Swapping side chains on a minibinder for peptidyl-tRNA hydrolase

The target was peptidyl-tRNA hydrolase: MKQVIVMRADLNMGRGKIAAQACHGSLGSFKKADIRKIKEWEFEGEKKVVLKANSLQELFEIFELVKAADLPNYLVRDAGHTEIPSSTVTCLGIGPDDDEKIDKITQDLKLLK

The starting design was a 75-residue minibinder: SKHLSKKNKKIIKALEKPIKKLEDKMMKVIVKIRKSSKNKSKNNLKYRKYLKGRLSILVRQIKTLDGQVKAIRAA

This is the structural model for those sequences.
């Protein structure tokens, strides 16, 4: 069992922003996951992998595949913490679910370094 | 965090809906490109080339509007 977060690396977000957006993706995807898979994932140590997408197009290609595979997921938009909400897509949370199902979609993505 | 002027807030707000509409169109084109990948007919190859051209245009349009929002927020 694992959870994957796909970050928009092309946005050049600061470290704190990346962390906050990844938390939104993790929590949003978790709330949609199967309870039995959540329990297994929690027992195994809540494995999380953070990958990168280099464009909105690349992120949307992954998002389409994830939805077509009926995987738990959450698309994060930046709230901005300003008086005007931002609509910028920042990341995608996927899972927790079976490693093999997630890897089939995400295996060609690089780690966020 | 910066405090945006009322004029700049209005401009950013006006850009959000067009950006989201373009993103929705882009997603629909991405779906069509994937769903047409197995058909190797000459007509379908032409259709796929058309779809990829539409995708490129949508990518540029979104990038332009997103750049305007970022410029306003940075000012």

The target site combined a helix, where hydrophobic Leu56, Phe60 and Phe63 lay among polar Gln57, Glu61 and Glu64, with Arg77 on a strand and a loop from Gly80 to Val89. The binder faced it with two helices, the first making most of the contacts.

All structures and binding outcomes here were computed predictions, not measurements. Each design was built from and compared with the best so far, called the reference.

The first design was I30L+K70W. Binder Ile30, in the first helix, rested on target Phe60 and Glu61, while binder Lys70, in the second, had no steady contact. The pair was predicted to be beneficial and became the reference. The pose shifted and Leu30 also reached target Glu64, while Trp70 found no steady partner. Leucine's shape may have fitted better, though neither swap was tested alone.

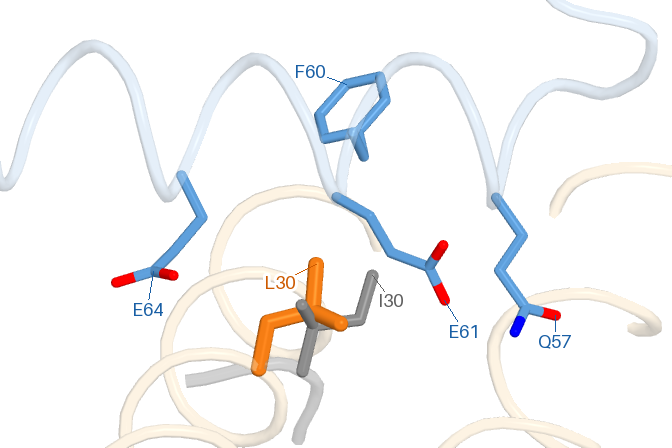
I30L beside target Phe60, Glu61 and Glu64, with the old side chain gray, the new one orange and target residues blue. Throughout, dashed lines are the polar contacts of just the one model drawn; a bond that most other predictions lack is treated as absent in the text.

I12Y+L30D replaced that leucine and binder Ile12, which lay against target Ile84. The design was predicted to bind far worse. It had no reliable placement, plausibly because aspartate put a negative charge beside two target glutamates.

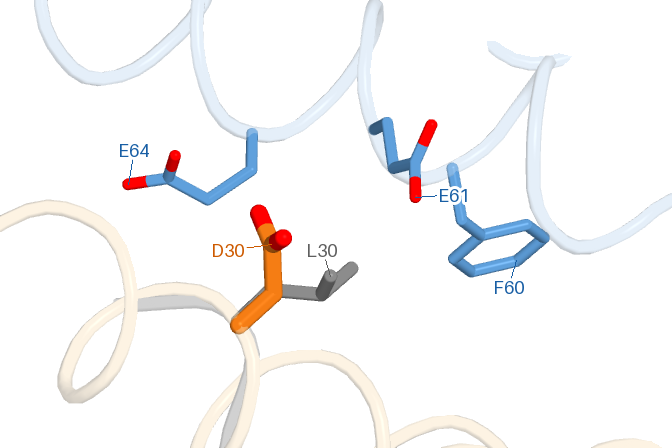
L30D overlaid on the reference pose, near target Phe60, Glu61 and Glu64.

K20E+E23W changed two binder neighbors of target Arg77: the like-charged Lys20, and Glu23, which formed a salt bridge to it and leaned on target Phe60. Affinity was expected to fall sharply. No dependable complex emerged, and the new glutamate apparently could not make up for the missing one.

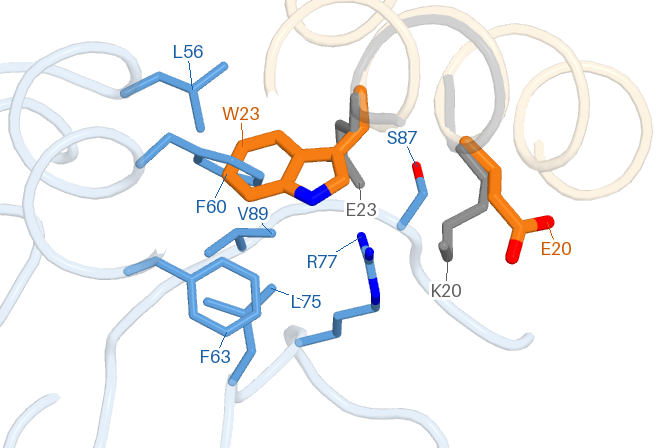
K20E+E23W overlaid on the reference pose, near target Phe60 and Arg77.

E23Q+V69T altered Glu23 more gently, along with binder Val69, which grazed target Ser87. This was far inferior by the score, and its position was uncertain. Glutamine has glutamate's size without its charge, suggesting that the salt bridge mattered.

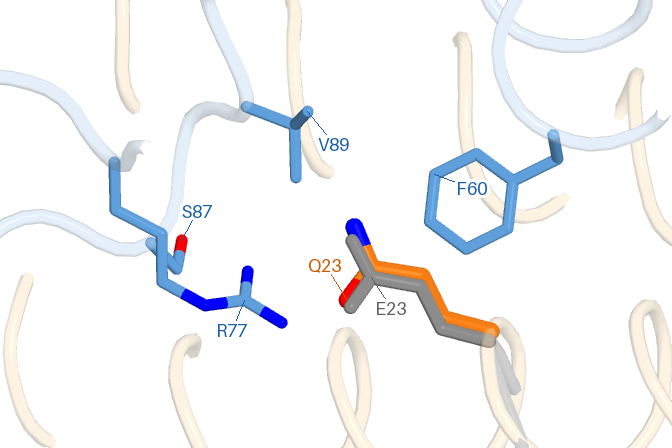
E23Q overlaid on the reference pose, near target Phe60 and Arg77.

In M26R+G53S, the outgoing methionine touched target Leu56 and Phe60, and the glycine had no steady partner. The swaps were predicted to be strongly deleterious. No clear binding mode remained, perhaps because charged arginine suited that oily patch poorly.

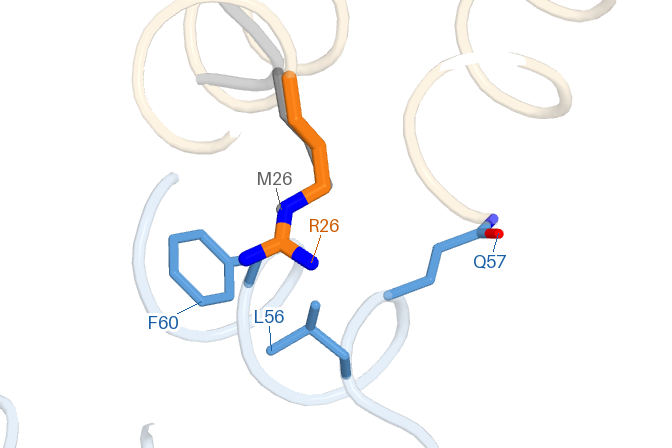
M26R overlaid on the reference pose, near target Leu56, Gln57 and Phe60.

K20R+K63E replaced the lysine near target Arg77 and a second-helix lysine without steady contact. Predicted to bind far better, it became the reference. Binder Arg20 now lay against target Arg77, and binder Glu63 brushed target Leu56. Arginines can stack their flat ends despite sharing a charge, which may explain part of the gain.

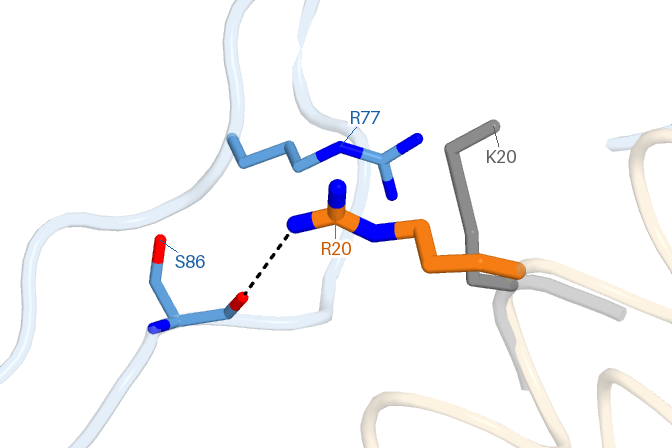
K20R beside target Arg77 and Ser86.

L55N+V59T changed two second-helix residues resting on target Gln57. The design was inferior by the score. Thr59 kept that contact but Asn55 lost it, so hydrophobic cover here was probably useful.

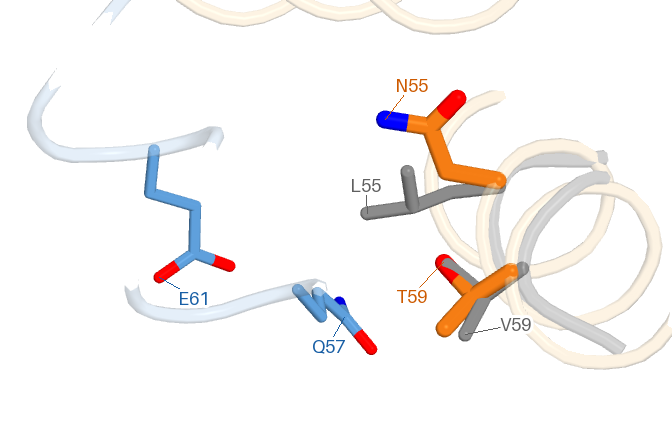
L55N+V59T beside target Gln57 and Glu61.

In K9R+E16R+I62S+R73E, the first three old residues met target Ile84, Pro85 and Leu56, respectively, while binder Arg73 skimmed the target loop. The set was expected to reduce affinity greatly. Arg9 lost steady contact and the other three touched only lightly. Binder Met26 gained target Leu56, but that seemingly did not offset the lost packing.

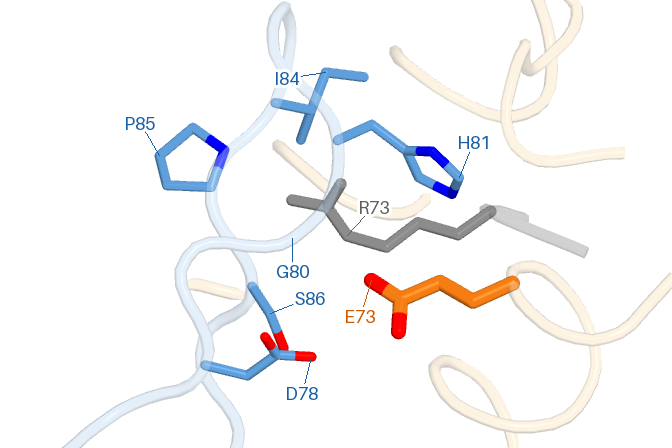
R73E beside target Gly80, Ile84, Pro85 and Ser86.

V31A+R73E repeated the swap by the loop and trimmed binder Val31, which sat against target Glu64. It was predicted to be neutral and was not kept. Ala31 and Glu73 made only glancing contacts, while binder Arg34 gained target Leu65, perhaps balancing a small loss.

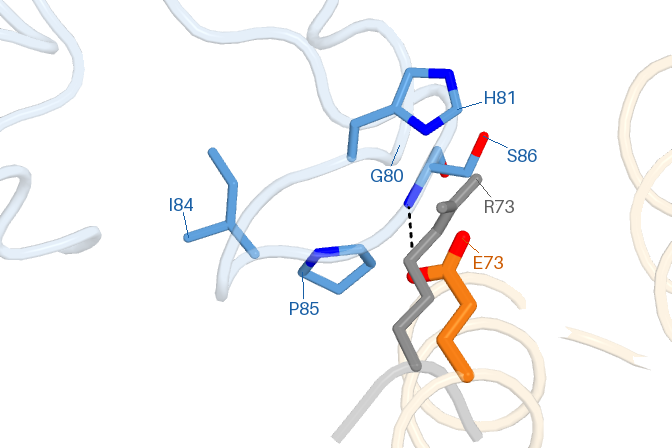
R73E near target Gly80, His81, Pro85 and Ser86.

K13M+R34P replaced a lysine with no steady partner and the arginine salt-bridged to target Glu64. The result was far inferior by the score and could not be placed reliably. Proline cannot form that bridge and probably disturbed the first helix too.

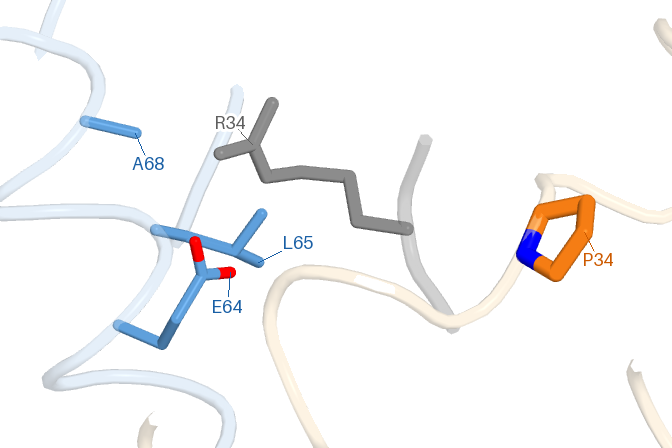
R34P overlaid on the reference pose, near target Glu64, Leu65 and Ala68.

L30V+D66L changed the leucine on target Phe60, Glu61 and Glu64, and an aspartate grazing target Ser87 and Thr88. It was predicted to bind much worse. With no trustworthy pose, the cause was unclear, though valine may have been too short to stand in for leucine.

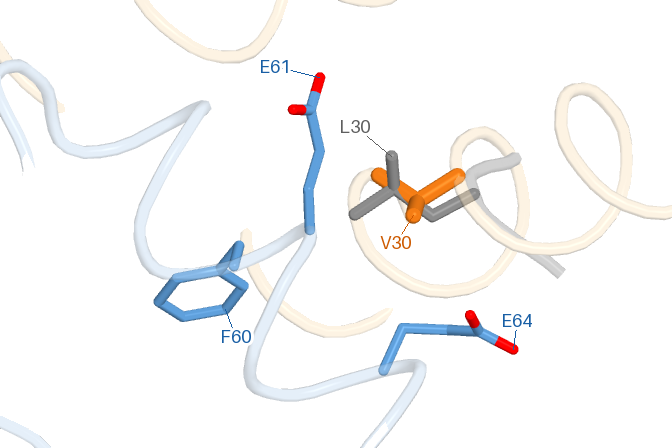
L30V beside target Phe60, Glu61 and Glu64.

L30I+K52Y+V69I+A74S returned that leucine to isoleucine, enlarged the valine near target Ser87 and changed two residues lacking steady contact. The combination was predicted to be highly deleterious and gave no convincing complex. The starting design had docked with Ile30, so the reversal alone was an incomplete explanation.

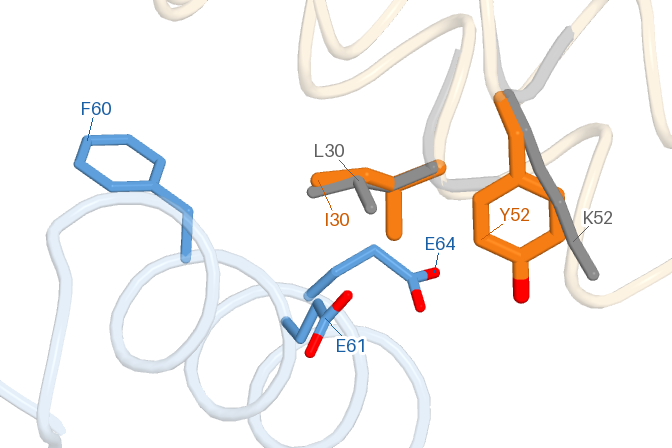
L30I+K52Y overlaid on the reference pose, with target Phe60, Glu61 and Glu64.

E23P+V59A replaced the glutamate bridging to target Arg77 and the valine on target Gln57. A large drop in affinity was expected. Pro23 still met target Phe60, and Ala59 still met target Gln57, but both the bridge and binder Arg20's contact with target Arg77 vanished. Those losses likely outweighed new contacts from binder Leu4 and Arg34 to target Ile84 and Ala68, respectively.

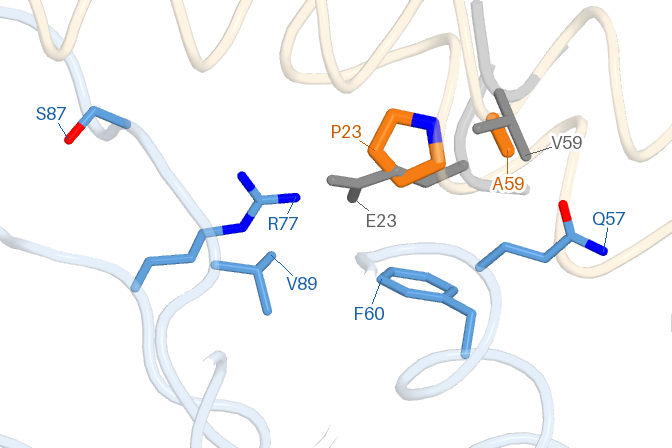
E23P+V59A beside target Gln57, Phe60 and Arg77.

E16I+L30R+R34I+R73M changed two residues by target Pro85, plus binder Leu30 and Arg34, which both touched target Glu64. It was far inferior by the score, with no settled pose. Losing the leucine's packing and the arginine's salt bridge together was a plausible cause.

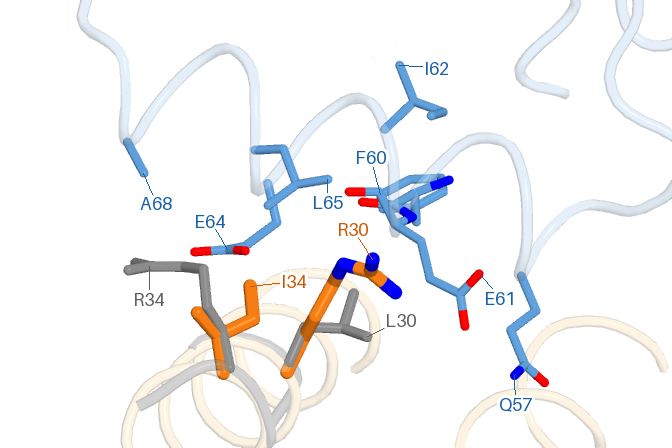
L30R+R34I overlaid on the reference pose, near target Phe60, Glu61 and Glu64.

K13Q+R20Q+E23D+M27Q altered the unengaged binder Lys13, both partners of target Arg77, and the methionine lying across target Phe60, Phe63 and Glu64. This design was predicted to bind far worse. Its placement was unreliable, possibly because aspartate had less reach and glutamine suited the aromatic rings poorly.

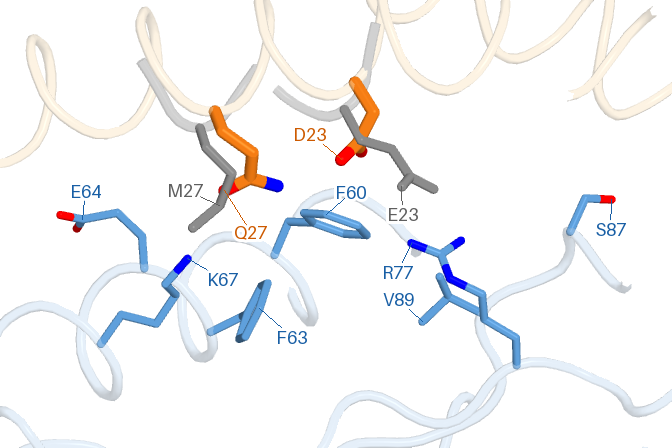
E23D+M27Q overlaid on the reference pose, near target Phe60, Phe63 and Arg77.

Next came R20W+R60K+E63D+W70R. Of the outgoing residues, Arg20 lay on target Arg77, Arg60 had no steady contact, Glu63 brushed target Leu56, and Trp70 by now rested on target Thr88. The swaps were expected to reduce affinity markedly. Trp20, Asp63 and Arg70 only grazed the target and Lys60 stayed unengaged, suggesting looser packing even though binder Met26 gained target Leu56.

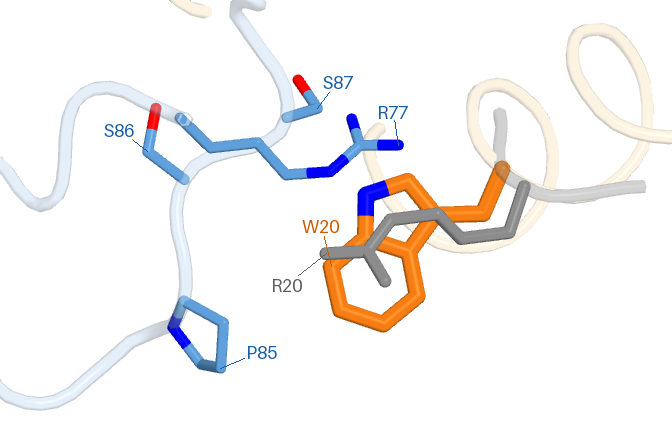
R20W beside target Arg77, Ser86 and Ser87.

R20W+M27L+W70T+R73F revisited binder Arg20 and Trp70, along with the methionine on the target's phenylalanines and the arginine skimming its loop. It was predicted to be deleterious. Trp20 and Leu27 kept their predecessors' partners, while Thr70 met target Pro85 and Phe73 met target Gly80. These contacts did not explain the decline.

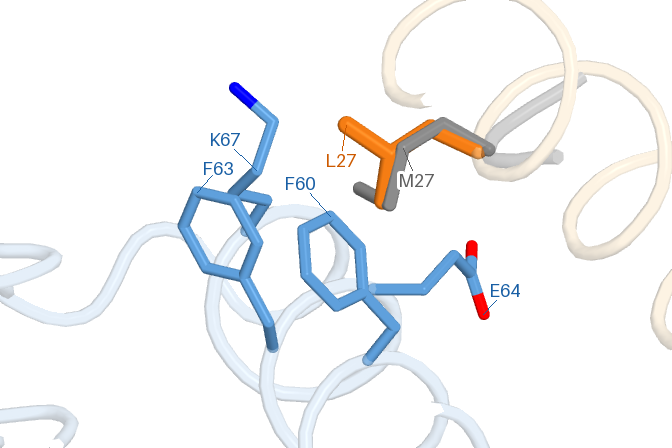
M27L beside target Phe60, Phe63 and Glu64.

K13E+R34K changed two first-helix residues: binder Lys13, which had no steady partner, and binder Arg34, which lay against target Glu64 and formed a salt bridge to it. The pair was predicted to bind far worse, and no dependable pose was found. Lysine kept the positive charge at position 34 but may have lacked arginine's reach and broad hydrogen-bonding tip, though the charge reversal at position 13 could also have contributed.

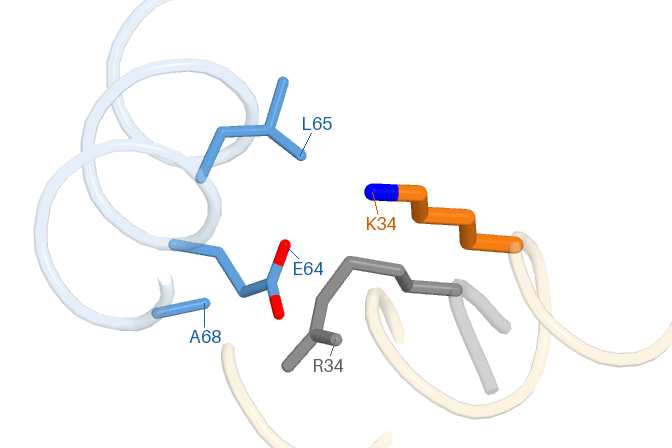
R34K overlaid on the reference pose, near target Glu64, Leu65 and Ala68.

V31A+T64A+D66L+R73E replaced the valine on target Glu64, a threonine without steady contact, and the aspartate and arginine that skimmed the target loop. It was superior by the score and became the reference. Leu66 settled against target Pro85, Ser87 and Thr88, and Glu73 hydrogen-bonded to target Ser86, including its backbone. Binder Val69 also gained that serine, binder Arg34 reached target Leu65 and Ala68, and the new alanines made little or no contact.

Since V31A+R73E had been predicted neutral, the gain apparently needed T64A or D66L. Leucine's packing on the loop was the likelier cause, which also pointed to L30V as the problem in L30V+D66L.

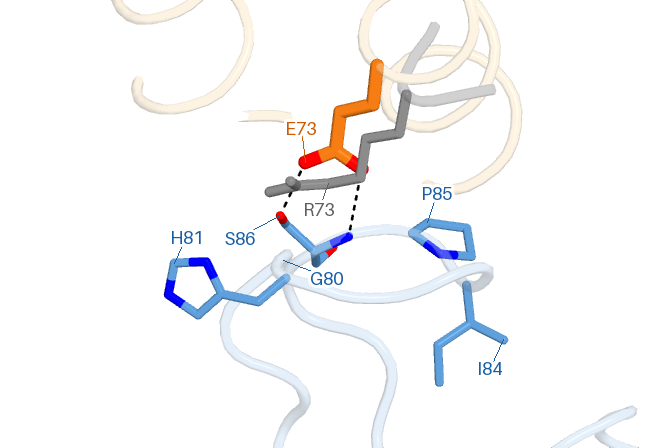
R73E beside target Ile84, Pro85 and Ser86.

That design was the best overall and was predicted to bind far better than the start. It carried K20R+I30L+V31A+K63E+T64A+D66L+K70W+R73E.

Its sequence was: SKHLSKKNKKIIKALEKPIRKLEDKMMKVLAKIRKSSKNKSKNNLKYRKYLKGRLSILVRQIEALLGQVWAIEAA

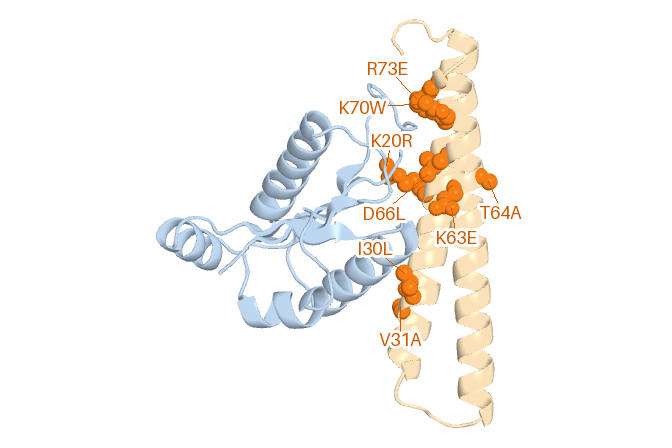
The final complex, with the target pale blue, the binder pale orange and side chains that differ from the start as orange spheres.

Along the target helix, the predictions favored hydrophobic cover: binder Met26, Met27 and Leu30 around target Phe60, binder Leu55 and Val59 on target Gln57, and binder Ile62 on target Leu56. They favored salt bridges on either side, from binder Glu23 to target Arg77 and from binder Arg34 to target Glu64, with binder Arg20 also lying against target Arg77. The target loop was best served by the binder's nonpolar Leu66, Val69 and Trp70, with Glu73 accepting hydrogen bonds.

The predictions disfavored designs with charge at binder positions 26 or 30, valine at 30, polar replacements in the hydrophobic cover, or proline in the first helix. Because swaps always came in groups, each preference remained an inference. Still, designs with changes as mild as E23Q, E23D or R34K fared far worse, suggesting that the salt bridges needed the matching length and shape as well as the charge.